Mutating a nanobody against a Halobacterial output domain-containing protein

The target is a Halobacterial output domain-containing protein from an Armatimonadota bacterium: MIDLADVAARLDAEERLQLTYRFPVSSADGQVNYETRTAKLLDVAEQAKLLYVQHEGEVIWVKLDEAIEVEPETRT

The starting nanobody, numbered sequentially rather than by an antibody scheme: QLQLVESGGGLVQAGGSLRLSCTASGSSDLEGWFRQGPGKEREFVAVIYVAEGAAYYVDSVKGRFTISRDNAKNTLYLQMNSLKSEDTAVYYCAAQTFYGDPRIYWGKGTRVTVSS

A model of the two together, with the target as the first chain:
């Protein structure tokens, strides 16, 4: 379970974090397919239950309901 | 493609007020404002869930800024009161859907300058 207050405190302390989340991909006829993505976590809006991430140069908001795990950013 | 057009920026004295507008060409699920000050990274300011009308703010603007929406005009507003010099930035309207192809669409920005 992701604790957004804890995540916010870690980001304020300048810890580098990444988020693993479900990303919806298009499907026909109302069927939603998901893939798992991992992206740099930039910020959270705790009360809004949103996480702000950067994936391959693009920024998106991820709903907490789609978030899987927050962990220290891996270096590759 | 969703298009966003901002307006309402300008020069204002500290303590003053300004209202920004952003008209969208289509529907979205989440709309918000970001800003980029001189020499700084773009930062979150405010967001509204379009369907529920729930609004959320970064702490530094809480109580001074109000985000709102006119659903009939498909227009997002940011009312900025008690402006400070640190509010000087280019303000960007942003919108995203949660279904289909979720990506943030950005406006071109509107400049706000707060003189001290």
């Amino acid at each position: 379970m992701i604790d957004l207050a804890d995540v916010a405190a870690r980001l304020d302390a300048e810890e580098r974090l990444q988020l693993t989340y479900r990303f919806p991909v298009s499907s026909a006829d109302g069927q939603v397919n998901y893939e798992t993505r991992t992206a740099k976590l930039l910020d959270v809006a705790e009360q809004a239950k949103l996480l702000y991430v950067q994936h391959e140069g693009e920024v998106i908001w991820v709903k907490l309901d789609e978030a899987i795990e927050v962990e220290p950013e891996t270096r590759t | 493609q969703l298009q966003l057009v901002e307006s309402g920026g300008g020069l204002v004295q500290a303590g003053g007020s300004l209202r920004l507008s952003c008209t969208a060409s289509g529907s979205s699920d989440l709309e918000g404002w970001f800003r980029q000050g001189p020499g700084k990274e773009r930062e979150f300011v405010a967001v509204i869930y379009v369907a529920e009308g729930a609004a959320y703010y970064v702490d530094s603007v809480k109580g001074r800024f109000t985000i709102s929406r006119d659903n009939a005009k498909n227009t997002l507003y940011l009312q900025m009161n008690s402006l400070k010099s640190e509010d000087t930035a280019v303000y960007y309207c942003a919108a995203q859907t949660f279904y289909g192809d979720p990506r943030i669409y950005w406006g071109k920005g509107t400049r706000v300058t707060v003189s001290s």

None of these binders has been made or tested, so every structure and binding effect here is a prediction.

When introduced into this binder, Y49G is predicted to impair binding. The tyrosine hydrogen-bonds to the backbone of target A48 and rests against target A48 and L50. Glycine has no side chain to do either job, and the variant has no reliable bound structure.

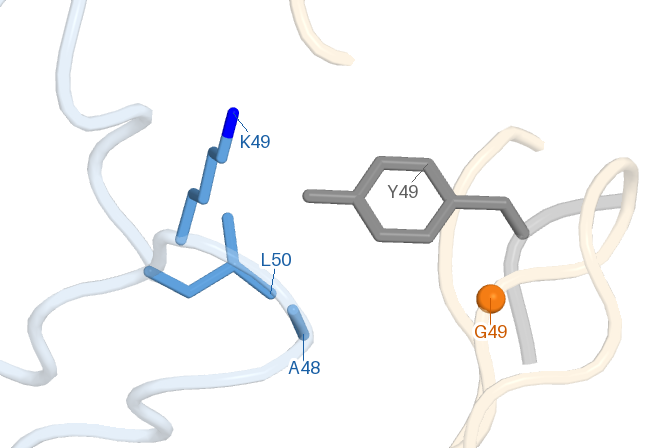
Y49G beside target A48, K49 and L50, with the old side chain in gray, the new in orange and target residues in blue. Each close-up shows one of several predicted models, with close polar atoms joined by dashes; only those that persist from model to model count as bonds in the text.

L30Y/G32I/Q96F is expected to strongly disfavor complex formation. All three original residues meet target W61: L30 lies against it, G32 grazes it and Q96 hydrogen-bonds to its backbone. Larger side chains may crowd the tryptophan, but the variant cannot be placed with confidence.

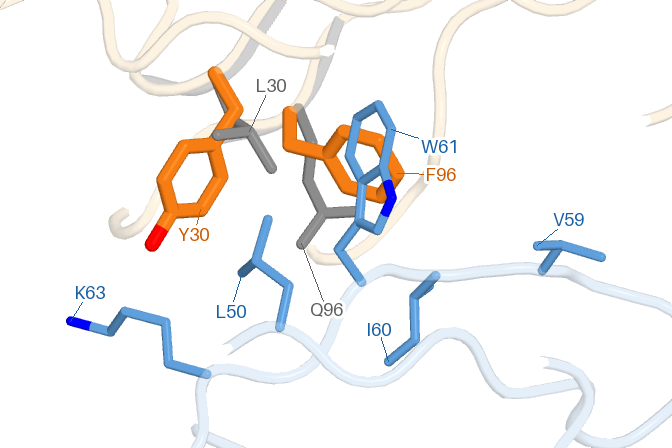
L30Y/Q96F laid onto the earlier design's pose, near target L50, W61 and K63.

The computed verdict on E52D/R103Y is that it destabilizes binding. Binder E52 has no lasting target contact, and R103 only brushes target E58 and I60. The variant's position is uncertain, and these sparse contacts do not explain why.

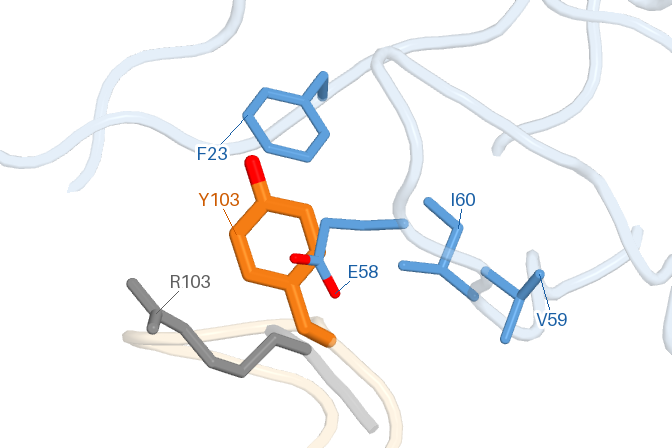
R103Y near target F23, E58, V59 and I60.

The L30Q/P102K/I104M change badly hurts predicted binding. Binder L30 sits against target L50 and W61, P102 against target F23 and P24, and I104 against target Y52 and V59 through W61. No dependable pose remains. Glutamine and lysine probably suit these largely nonpolar surfaces poorly, though the three effects cannot be separated.

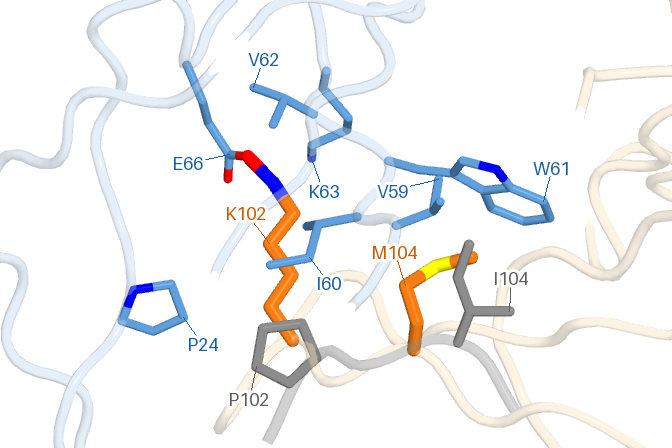
P102K/I104M with target P24, V59 through K63, and E66.

Put simply, R103F is predicted to make the binder stick less tightly. The arginine's light touch on target E58 and I60 gives way to a phenyl ring pressed against that glutamate. An acidic side chain may be a poor neighbor for a large, oily ring.

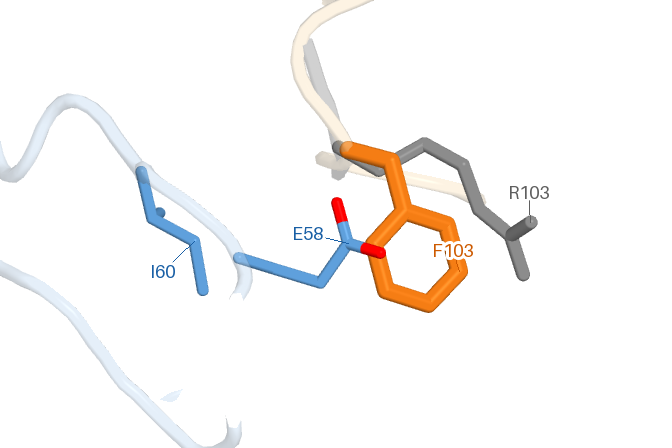
R103F beside target E58 and I60.

Introducing G100P improves predicted binding, and this variant becomes the working design. The glycine skims target P24, V25 and S26, while the proline skims only P24, so added contact is not the explanation. Proline restricts the backbone and may hold this loop in a shape suited to binding.

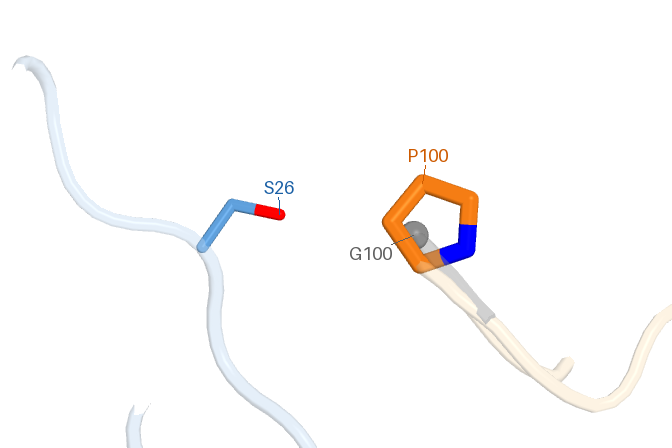
G100P near target S26.

F98L/P100G is predicted to weigh heavily against complex formation. Binder F98 had rested on target L50 and K63, and the variant has no convincing pose. Since P100G merely restores the starting glycine, which did support a pose, the leucine is implicated. It may lack the reach or flat face of the ring.

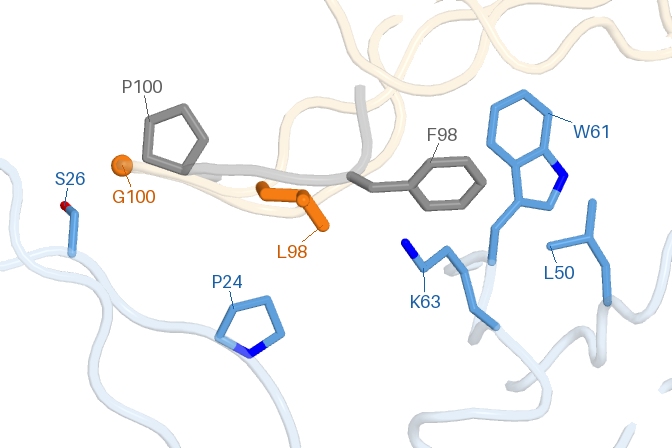
F98L/P100G with target P24, S26, L50, W61 and K63.

For A94R/P102L, the prediction is a large destabilization of binding. Binder A94 just reaches target W61, and P102 fits against target F23 and P24. A long, charged arginine may not fit, or the loop may miss its proline. Without a trustworthy bound structure, either is possible.

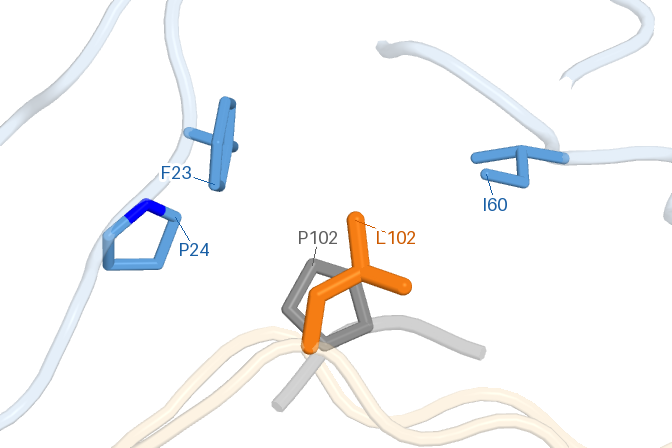
P102L beside target F23, P24 and I60.

The V47K/F98D/Y99R change severely hurts modelled binding, leaving no clear pose. Binder V47 had covered target L50 and W61, F98 target L50 and K63, and Y99 target V32. Each mutation puts a charge where an uncharged side chain was packed, and burying those charges is probably costly.

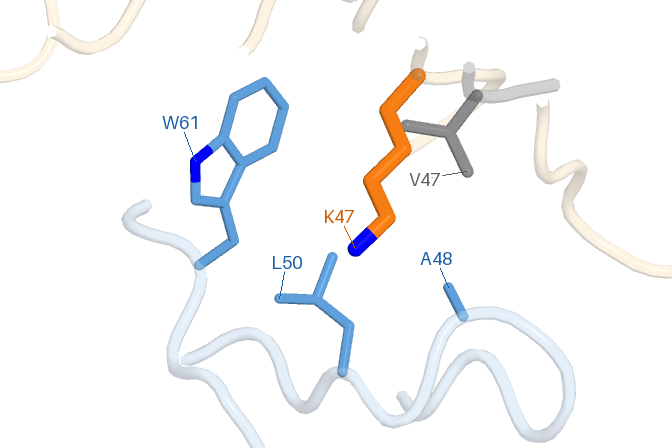
V47K near target A48, L50 and W61.

In short, A94M/Q96V/P102I is expected to make the binder hold on far less tightly. It alters two residues at target W61 along with the proline that meets target F23 and P24. The complex cannot be modelled reliably, and this variant alone does not single out a cause.

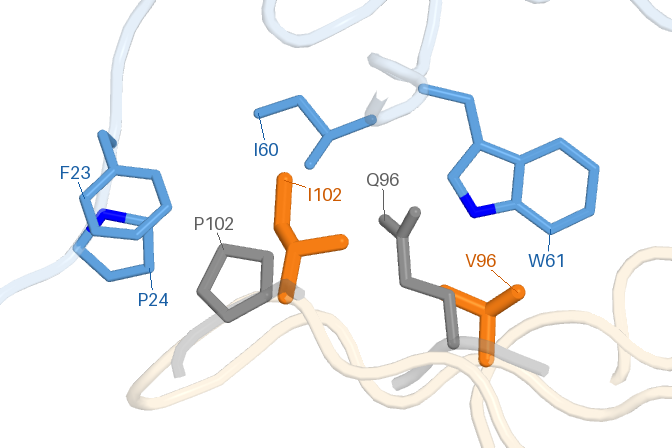
Q96V/P102I with target F23, P24, I60 and W61.

Introduced on its own, Q96V greatly impairs predicted binding and also leaves the pose unresolved. Glutamine both lies against target W61 and hydrogen-bonds to its backbone. Valine is shorter and has no side-chain amide, which suggests that reach and hydrogen bonding matter here. This mutation could be enough to account for the previous result.

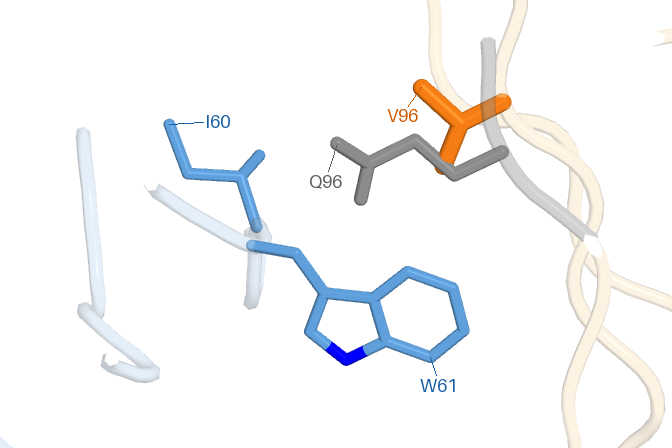
Q96V beside target I60 and W61.

Y56W likely disfavors complex formation, according to the prediction. Tyrosine and tryptophan both lean on Q47 and A48 in a target helix. The larger ring finds no new partner, and the contacts give no clear reason for the decline.

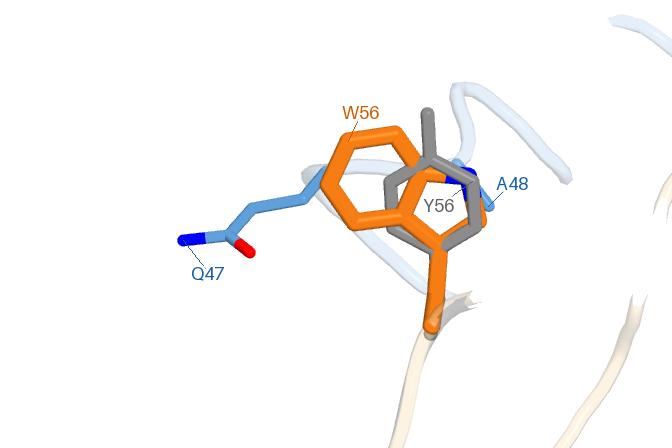
Y56W against target Q47 and A48.

The computed verdict on Y99V/R103N is roughly neutral for binding. Position 99 trades packing on target V32 for glancing contact with target P24 and Y34, and position 103 loses its faint touch on target I60. Binder I104 also comes away from target I60 and W61. These losses seem tolerable, but the variant is not kept.

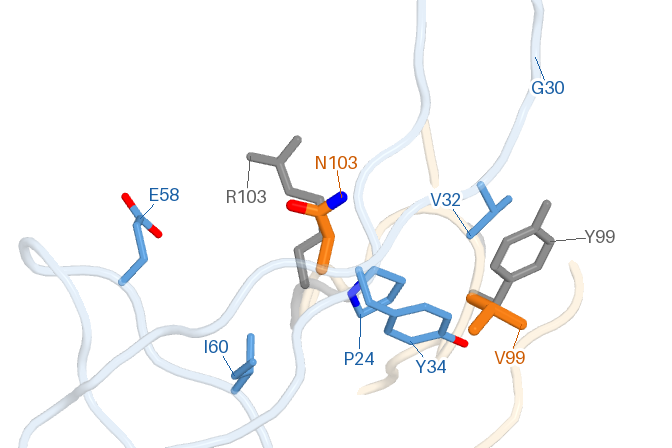
Y99V/R103N with target P24, V32, Y34, E58 and I60.

The P102Y change hurts predicted binding. Tyrosine keeps the contacts with target F23 and P24 and adds target I60 and V62, while binder I104 exchanges target V59 for E58. The extra contact may not repay the loss of proline's rigidity or of a hydrophobic partner for the isoleucine.

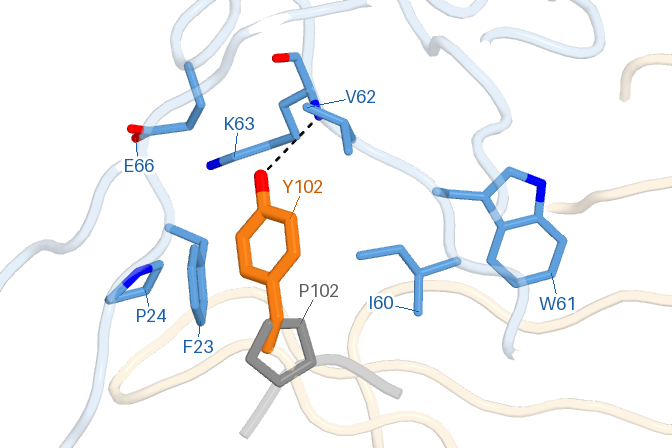
P102Y among target F23, P24, I60 and V62.

Put simply, L30V/Y56V/F98K is predicted to loosen the binder's grip a great deal. Position 30 loses target L50, position 56 loses target Q47, and K98 finds no stable partner. The binder shifts, its D29 forming a salt bridge with target K63 while its F34 and V47 leave target Y52 and W61. The new charge pair apparently cannot replace the lost packing.

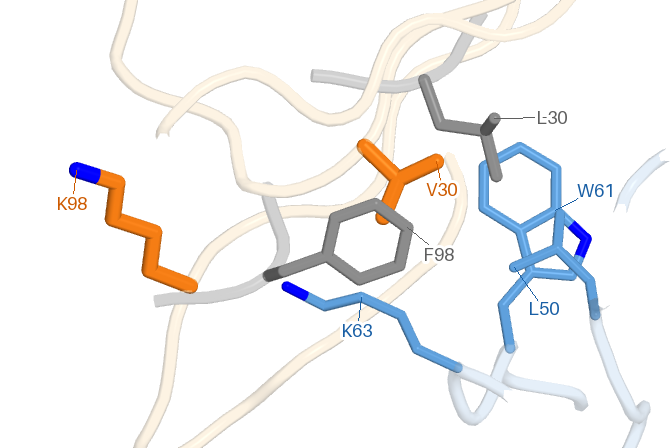
L30V/F98K near target L50, W61 and K63.

When introduced together, Y49N/Q96L/R103L sharply impairs computed binding, and no credible pose emerges. The variant replaces both residues that hydrogen-bond to the target backbone, at A48 and W61. That fits the earlier single mutations at binder positions 49 and 96, though each mutation's share is unknown.

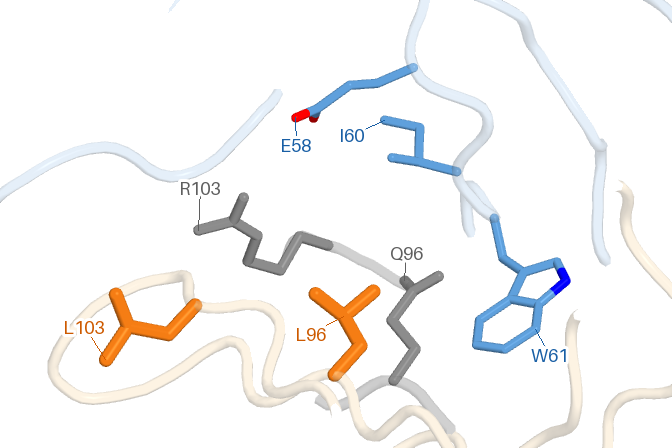
Q96L/R103L with target E58, I60 and W61.

F98Y/Y99S/P102R is expected to make complex formation much less favorable. Binder S99 gains a hydrogen bond to the backbone of target P24, and R102 and D29 form salt bridges with target E66 and K63, respectively. But the binder moves, Y98 has no steady contact, and V47 and W106 lose target W61 and V59. Again, new polar links seem a poor exchange for the original fit.

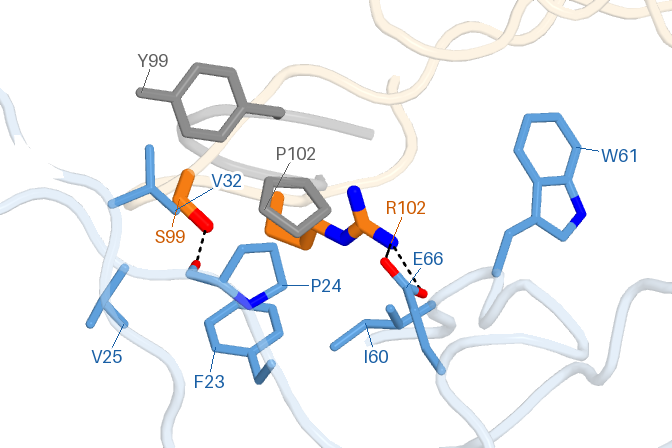
Y99S/P102R with target F23, P24, V32 and E66.

The E31M/R103T change helps predicted binding, and both mutations join G100P in the working design. Neither residue at position 31 holds a target contact, and threonine grazes target I60 much as arginine did. Binder Y99 gains packing on target Y34. The benefit may be indirect, and it cannot be assigned to either mutation.

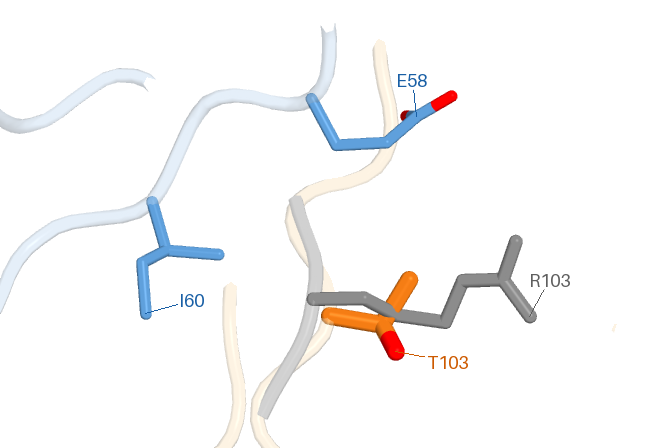
R103T beside target E58 and I60.

In plain terms, S28A/T97R/D101N is predicted to make the binder stick more tightly, and all three are carried forward. Positions 28 and 97 have no steady target contact before or after. Neither did D101, but N101 settles against target F23 and V25 and makes a backbone-to-backbone hydrogen bond with target P24. Binder Y99, P100 and I104 gain packing on target P24, S26 and Y52, while Q96 and F98 give up target I60 and L50. Removing the aspartate's charge may let the loop approach this nonpolar strand, although no variant isolates D101N.

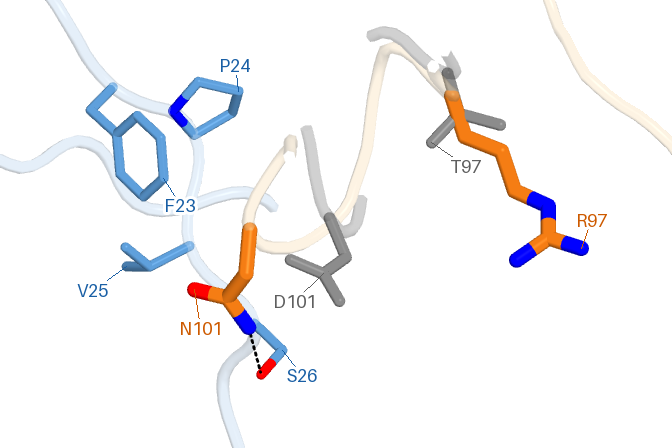
T97R/D101N with target F23, P24, V25 and S26.

The best design overall carries S28A/E31M/T97R/G100P/D101N/R103T. It is predicted to bind far better than the start, with moderate confidence in its modelled interface.

Its sequence is: QLQLVESGGGLVQAGGSLRLSCTASGSADLMGWFRQGPGKEREFVAVIYVAEGAAYYVDSVKGRFTISRDNAKNTLYLQMNSLKSEDTAVYYCAAQRFYPNPTIYWGKGTRVTVSS

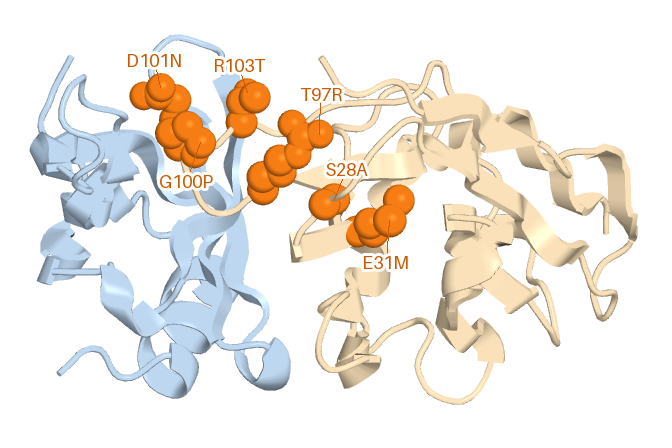
The whole final complex, with the target in pale blue, the binder in pale orange and side chains that differ from the start as orange spheres.

For this target, the predictions favor a binder that covers the strand surface around target L50, Y52 and W61 with hydrophobic side chains, here binder L30, F34, V47 and I104. They favor a tyrosine at binder position 49 and a glutamine at 96, each hydrogen-bonding to the target backbone, along with phenylalanine at 98 and tyrosine over tryptophan at 56. Along target F23 through S26, the preferred binder loop has prolines at 100 and 102 and, less certainly, a neutral asparagine at 101.

The predictions argue against aromatic rings at binder position 103, near target E58. Variants with several mutations also suggest avoiding extra bulk around target W61 and new charges at the binder's packing positions, even when those charges come with a salt bridge.